# Fitting an antibody to the helices and loops of a cysteine methyltransferase

How can one binder cover greasy side chains without stranding the polar groups between them? That is the problem at this site on a gammaproteobacterial cysteine methyltransferase, where tryptophan, leucine and valine lie among threonines, charged residues and exposed backbone.

Target: MALSLDLKRSIWQVVASIPVGRVATYGQIASMAGQPGRARWVGRLLSELPQATTLPWHRVVNASGQITNPHALIQIQRLALEGIKVNNARLSLKQHQWQP

Starting antibody Fv: VH: EVQLQESGPSLVKPSQTLSLTCSVTGDSVTSNMWSWIRKFPGNKLEYMGYILPSGSIYYHPSLKSRISITRDTSKNQYYLQLNSVTTEDTATYYCASNNLEVWGAGTTVTVSS VL: DIVLTQSPATLSVTPGDSVSLSCRASQSIFMELHWYQQKSHESPRLLIKYEFILHSGIPSRFSGSGSGTDFTLSINSVETEDFGMYFCQQTGTQPRTFGGGTKLEIK

Predicted starting complex, target first:
Amino acid sequence: MALSLDLKRSIWQVVASIPVGRVATYGQIASMAGQPGRARWVGRLLSELPQATTLPWHRVVNASGQITNPHALIQIQRLALEGIKVNNARLSLKQHQWQP
Amino acid sequence: EVQLQESGPSLVKPSQTLSLTCSVTGDSVTSNMWSWIRKFPGNKLEYMGYILPSGSIYYHPSLKSRISITRDTSKNQYYLQLNSVTTEDTATYYCASNNLEVWGAGTTVTVSS
Amino acid sequence: DIVLTQSPATLSVTPGDSVSLSCRASQSIFMELHWYQQKSHESPRLLIKYEFILHSGIPSRFSGSGSGTDFTLSINSVETEDFGMYFCQQTGTQPRTFGGGTKLEIK
Repeated sequence: MALSLDLKRSIWQVVASIPVGRVATYGQIASMAGQPGRARWVGRLLSELPQATTLPWHRVVNASGQITNPHALIQIQRLALEGIKVNNARLSLKQHQWQP
Repeated sequence: EVQLQESGPSLVKPSQTLSLTCSVTGDSVTSNMWSWIRKFPGNKLEYMGYILPSGSIYYHPSLKSRISITRDTSKNQYYLQLNSVTTEDTATYYCASNNLEVWGAGTTVTVSS
Repeated sequence: DIVLTQSPATLSVTPGDSVSLSCRASQSIFMELHWYQQKSHESPRLLIKYEFILHSGIPSRFSGSGSGTDFTLSINSVETEDFGMYFCQQTGTQPRTFGGGTKLEIK
């Protein structure tokens, strides 16, 4: 089932707001976009983004701080460029989670 | 709260090196992406390059042979160096933050004999 | 490089008019189109990021729309402080490029 353009834009607006050096969880993004419980939809929508995008999909991780998407190596590299340390595909949400 | 201010010479002779400083207040020079942009006479803007929190750098391909962007964490500054300038490098130079959300005041540099 | 063509080059209006500024890209862009305002003797300021996202502190009379190659900045009921230059910028392809600008001036 496809999301409406308005719902997609709400999710992208929240993702675009994640500061450099901070991360958010899929569930956090969904909740802030008015779609609590829709974490899987956030993941699917982010997978539609062009590879070269500057929209910060790389700042989105799962609820345990783990990187589980098919492009994990690219995501880890982009997070490292922002000073975020990832060990065994996991980062510290305590240290890095966005608190808007 | 983040503020940026460019400083450097207003006049540079052809073939010399243009050196500019951007002073950052309200944020750490290592905590953000920092950019250099210039605006030519006639309102043409060019994205010259940027430095990332890791220290990794991007340069515009047309400038890659003559441009350098560096930073100094102890002074909370980052720098532009442009070698072998010509009159075509006459422009207003801006420093700017991530996604160009905050801009410095700009500094006009004239390249002239 | 992606070339951004802004039209018109100059737009003369009376305060209270609603206007649309065009930015056309030489290649399709997915969301990565941004808008800036620059008034005389000031630095540029960000208005709209990622095609439609209003930057913090920008009045709601500004909005962005478009897709593919055709993008529009709209100003609903122009105010006197809105006169100046408007630039679009793309970040979808390196190098990041700007349009040539539209001057919004008083009629």

Numbering runs sequentially along each chain, without an antibody numbering scheme. Binder residues carry VH or VL, and all others belong to the target. Every structure and binding outcome here is a prediction, with no measurement behind it. The starting Fv is the current lead until a mutant displaces it.

## VL Y50I

VL Y50, in CDR-L2, rests against A16, T54 and L55 and hydrogen-bonds to the side chain and backbone of T54. Does isoleucine leave binding unchanged?

No, predicted binding goes down. Isoleucine keeps A16 and L55 but has no hydroxyl to offer T54, which probably loosens an anchor. The binder shifts, and VH gives up contacts with L81 and E82 for Q51 and A52.

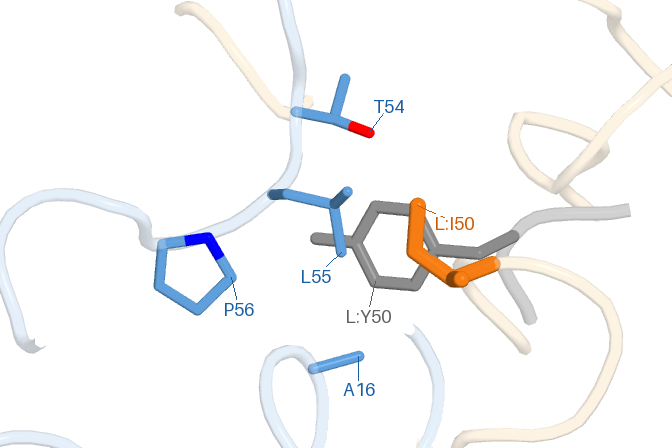
VL Y50I beside A16, T54, L55 and P56, with the old side chain gray, the new one orange and target residues blue. The close-ups each come from a single predicted structure, whose polar contacts are dashed; some don't hold up in repeat predictions, and the text doesn't count them.

## VL F52Y

VL F52, also in CDR-L2, lies against the helical residues R9 and W12. What happens to binding when it becomes tyrosine?

Binding probably deteriorates. The ring retains R9 but loses W12, suggesting that the added hydroxyl is hard to accommodate there.

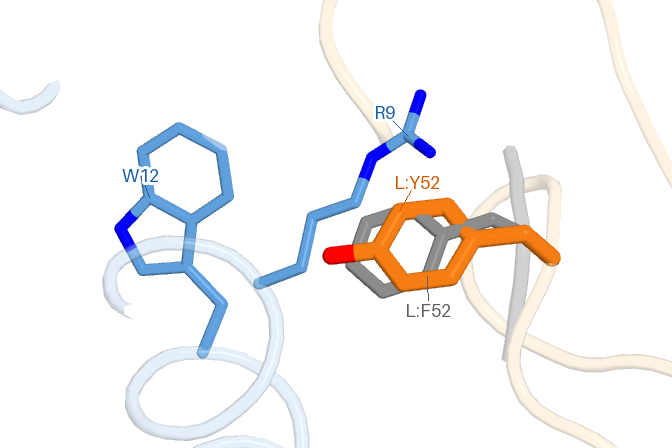
VL F52Y with R9 and W12.

## VL E51R/F52M

VL E51 only grazes R9, while VL F52 covers R9 and W12. Does this double mutant show enhanced affinity over the current lead?

No, predicted affinity is diminished. Methionine keeps both partners, but arginine finds no stable one. VL K49 gains A16, and VL E32 loses packing with T54. Either positive charge near R9 or the missing ring could be responsible.

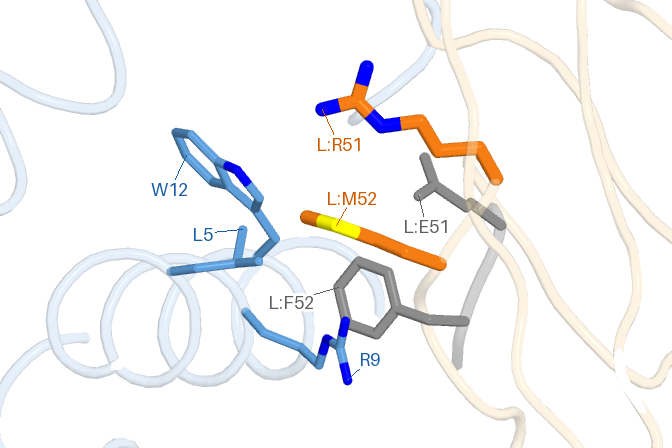
VL E51R/F52M with L5, R9 and W12.

## VL Y50R

What would you expect from arginine in place of VL Y50, the ring that spans A16, T54 and L55?

It probably weakens binding greatly. No reliable pose emerges, so the new contacts are unknown. A flexible, charged chain is plausibly a poor substitute on this partly nonpolar patch.

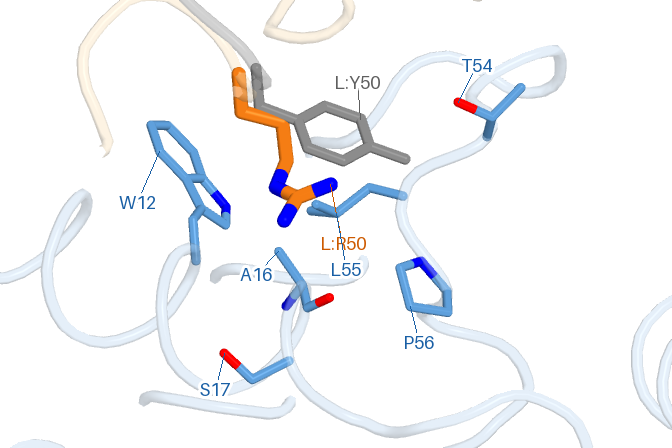
VL Y50R laid onto the earlier pose, near W12, A16, T54 and L55.

## VL E32T

VL E32, in CDR-L1, touches and hydrogen-bonds to both T53 and T54. How does threonine look for binding?

Unremarkable, with predicted binding about level, so the current lead stays. Threonine merely touches T53, and VL Y50 also loses a bond to T54. New contacts may compensate: VL F30 makes a backbone hydrogen bond with T53, and VL M31 reaches L55.

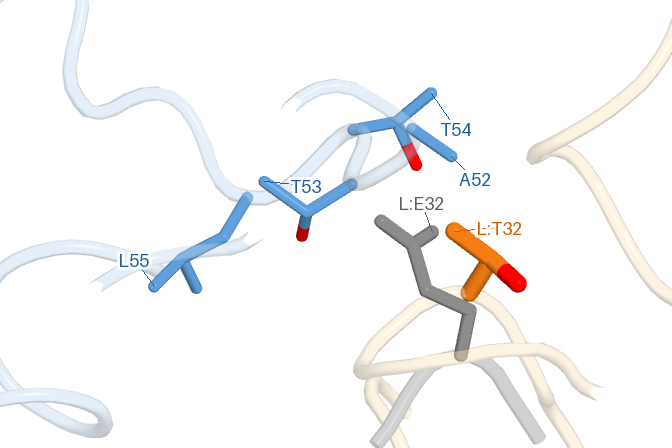
VL E32T with A52, T53, T54 and L55.

## VH M33I

VH M33, in CDR-H1, has no lasting contact with the target. Is isoleucine likely to strengthen binding?

Yes, likely, and this mutant becomes the current lead. Isoleucine settles against V20, where its branched, less flexible side chain probably buries nonpolar surface more consistently.

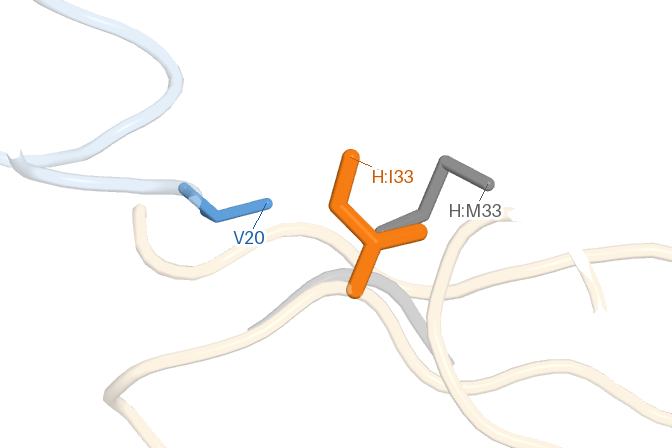
VH M33I with V20.

## VH N98V

VH N98, in CDR-H3, also touches V20. Does valine leave binding unchanged?

No, predicted binding falls sharply. Valine makes no stable contact, and VH P53 loses V20 too. Asparagine may support a loop shape that a β-branched residue disturbs, so matching grease with grease is not enough.

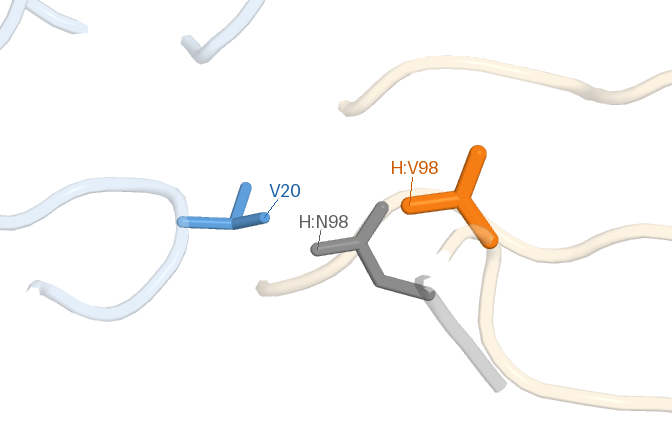
VH N98V with V20.

## VL F52Y alongside VH I33

VL F52 contacts R9 and W12. What happens to binding when tyrosine replaces it in the current lead, which now carries VH I33?

Binding probably deteriorates again. W12 is lost as before, and VL Y50 also sheds packing and a hydrogen bond with T54. The repetition supports the idea that the hydroxyl fits poorly.

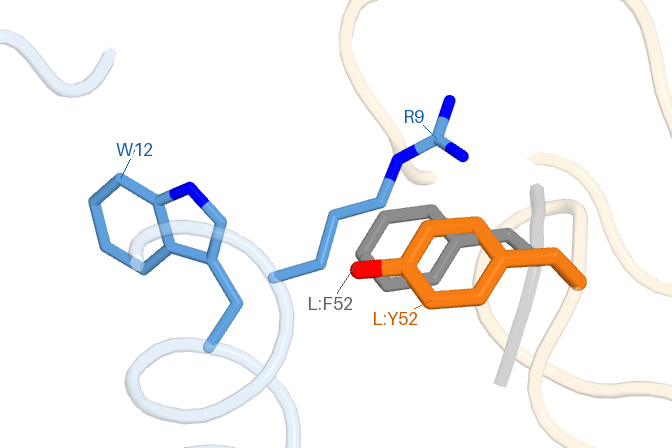
VL F52Y with R9 and W12.

## VL G92P

VL G92, in CDR-L3, just brushes A52. Does the proline mutant show enhanced affinity?

No, predicted affinity is greatly diminished. Proline makes no lasting contact and the binder shifts, losing VH contacts with V20 and E82 while gaining others with A52, Q77 and L81. Proline's constrained backbone probably distorts the loop.

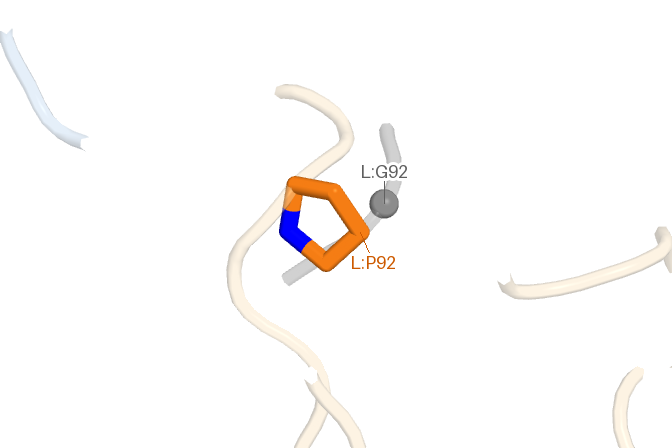
VL G92P, with the old binder laid onto the new pose and no target residue close enough to draw.

## VH L52Y with VL T91S

VH L52, in CDR-H2, leans on L81, and VL T91, in CDR-L3, hydrogen-bonds to T54. What would you expect these replacements to do to binding?

They probably strengthen it, and both pass into the current lead. Tyrosine still meets L81 and serine still bonds to T54. With the same partners, the contacts do not explain the gain or show which replacement earns it.

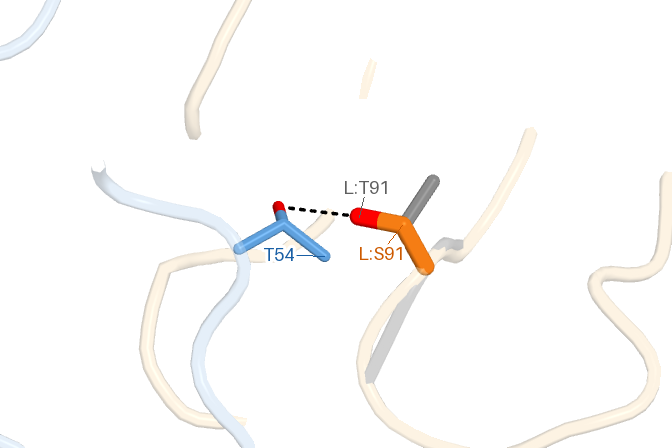
VL T91S with T54.

## VH S54V with VL Y50M/I53L/R96Y

VH S54 touches L81 and hydrogen-bonds to its backbone. VL Y50 spans A16, T54 and L55, VL I53 meets Q13, and VL R96 skims T54. How does this combination look for binding?

Poor; predicted binding deteriorates. Valine keeps the backbone-to-backbone bond with L81 but loses the side-chain one, and methionine retains only L55. The other two replacements preserve their contacts. The lost hydrogen bonds are plausible culprits, though no change is isolated.

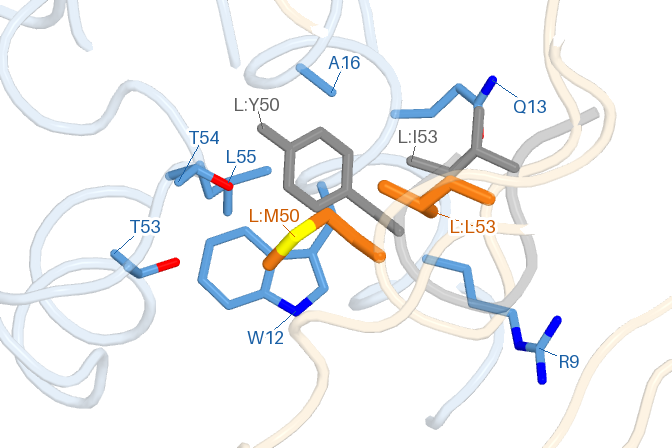
VL Y50M/I53L near Q13, A16, T54 and L55.

## VH S54N/Y58V with VL E32D/G92F

VH S54 bonds to L81, while VH Y58 has no regular partner. VL E32 bonds to T53 and T54, and VL G92 scarcely reaches A52. Is this set likely to strengthen binding?

Yes, likely, and all four enter the current lead. Asparagine keeps the backbone pairing with L81 and adds packing and a hydrogen bond at A80, while valine makes no stable contact. Aspartate preserves the threonine bonds, and phenylalanine covers P50, A52 and T53. VL F30 and VL S91 also gain packing with T53 and T54, respectively. Broader coverage may explain the gain, but the credit cannot be divided.

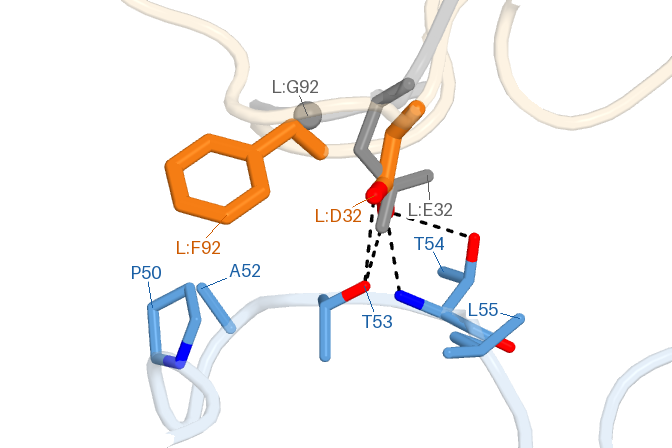
VL E32D/G92F with P50, A52, T53, T54 and L55.

## VH Y52A/P53E

VH Y52 rests on L81, and VH P53 sits against V20 and E82. Do alanine and glutamate leave binding unchanged?

No, predicted binding goes down. Alanine still touches L81, and glutamate meets E82 and bonds to the backbones of L81 and G83. However, V20 loses both VH 53 and VH I33, VH N54 loses its backbone pairing, and VL F52 leaves W12. The new bonds apparently cannot repay these losses.

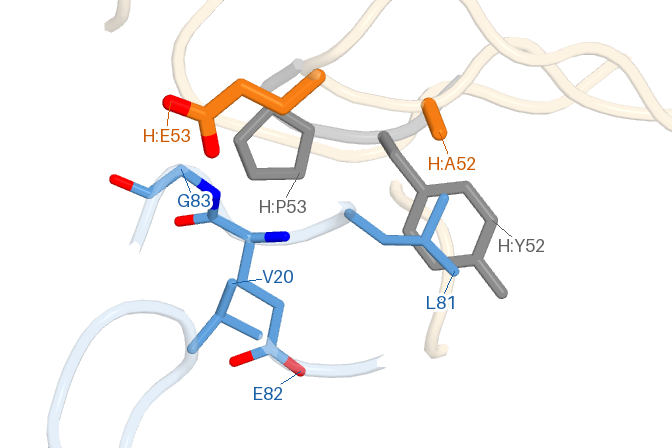
VH Y52A/P53E with V20, L81, E82 and G83.

## VL K49I

The framework residue VL K49 makes only glancing contact with A16. What happens to binding with isoleucine there?

Binding probably stays level, and the current lead keeps its lysine. Isoleucine finds no lasting partner, consistent with a peripheral position.

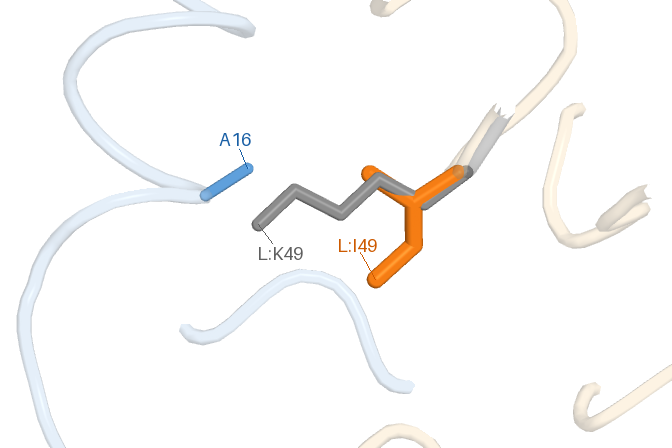
VL K49I with A16.

## VH Y52L with VL D32S/S91N/R96L

VH Y52 contacts L81. VL D32 bonds to T53 and T54, VL S91 bonds to T54, and VL R96 lies at its fringe. Does this mutant show enhanced affinity?

No, predicted affinity is far lower, and no dependable pose is found. Changing three neighbors of T54 together may dismantle its polar network, although the blame cannot be assigned.

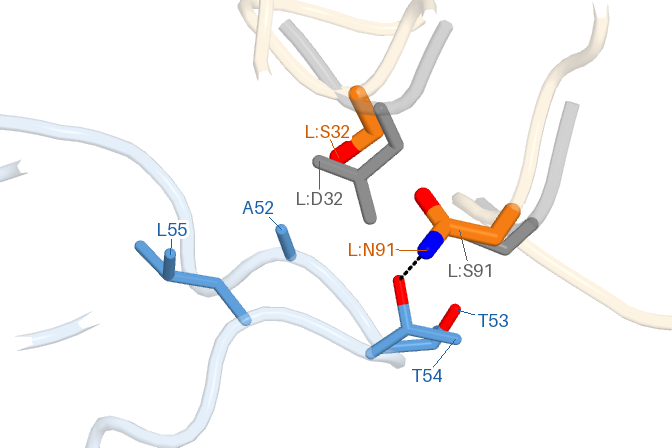
VL D32S/S91N with A52, T53, T54 and L55.

## VL F30Y/D32Y/Y50I/F92S

VL F30, in CDR-L1, covers L49, P50 and T53, and VL F92 covers P50, A52 and T53. VL D32 and VL Y50 both bond to T54. What would you expect these replacements to do to binding?

They probably weaken it greatly, and the pose is too uncertain to read. VL Y50I is already unfavorable alone, and losing the aspartate and a covering ring may compound the damage.

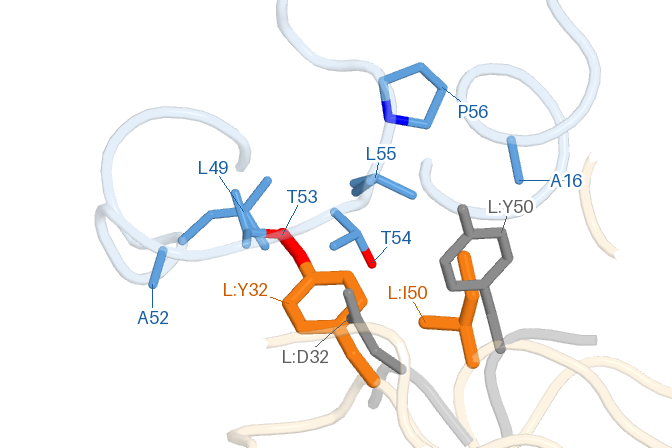
VL D32Y/Y50I near A16, T53, T54 and L55.

## VH Y52K with VL F30Y/I53E/S91G

VH Y52 meets L81, VL F30 covers L49, P50 and T53, VL I53 touches Q13, and VL S91 bonds to T54. How does this mutant look for binding?

Very poor; predicted binding drops steeply and the pose is different. Lysine has no stable partner, and tyrosine lies against A16, T54 and L55. Glutamate forms a salt bridge with K8, and glycine a backbone bond with R9. These contacts seem to reflect a less favorable arrangement that no single replacement explains.

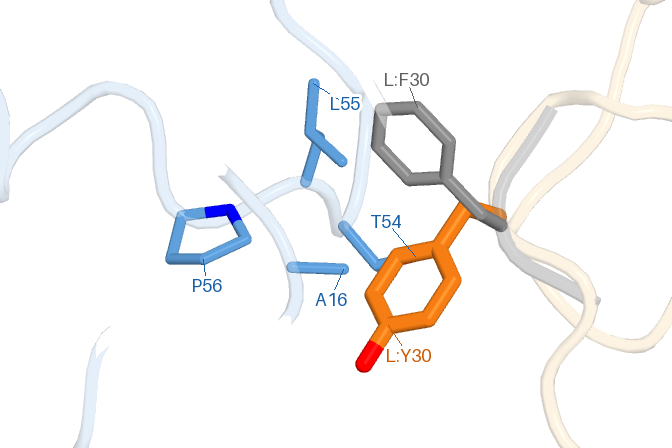
VL F30Y with A16, T54, L55 and P56, the old binder laid onto the new pose.

## What this target wants

The best design carries VH M33I/L52Y/S54N/Y58V and VL E32D/T91S/G92F. It is predicted to bind far better than the start, with a confidently modelled interface.

Final Fv: VH: EVQLQESGPSLVKPSQTLSLTCSVTGDSVTSNIWSWIRKFPGNKLEYMGYIYPNGSIVYHPSLKSRISITRDTSKNQYYLQLNSVTTEDTATYYCASNNLEVWGAGTTVTVSS VL: DIVLTQSPATLSVTPGDSVSLSCRASQSIFMDLHWYQQKSHESPRLLIKYEFILHSGIPSRFSGSGSGTDFTLSINSVETEDFGMYFCQQSFTQPRTFGGGTKLEIK

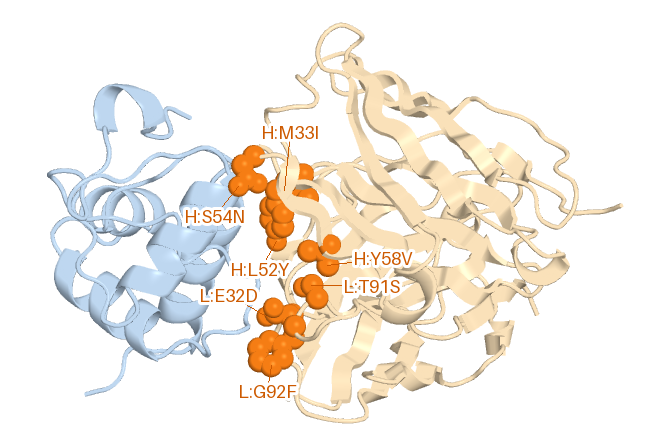
The final complex, with the target pale blue, the binder pale orange and side chains that differ from the start as orange spheres.

The predictions favor polar partners for the T53–T54 loop, surrounded by aromatic packing. Tyrosine at VL 50 supplies both ring and hydroxyl, joined by aspartate at VL 32 and serine at VL 91, although threonine at VL 32 is tolerated in the starting design. Phenylalanines at VL 30 and VL 92 cover the region around P50, and another at VL 52 meets R9 and W12, beside a salt bridge from VL E51 to R9.

On the VH side, they favor isoleucine at 33, proline at 53 and asparagine at 98 around V20, with tyrosine at 52 against L81 and asparagine at 54 bonding to the A80–L81 backbone. Only VH M33I shows its benefit alone; the other retained replacements arrive in groups.

They disfavor isoleucine or arginine at VL 50, tyrosine at VL 52, proline at VL 92, valine at VH 98, and stripping away several partners of T54 at once.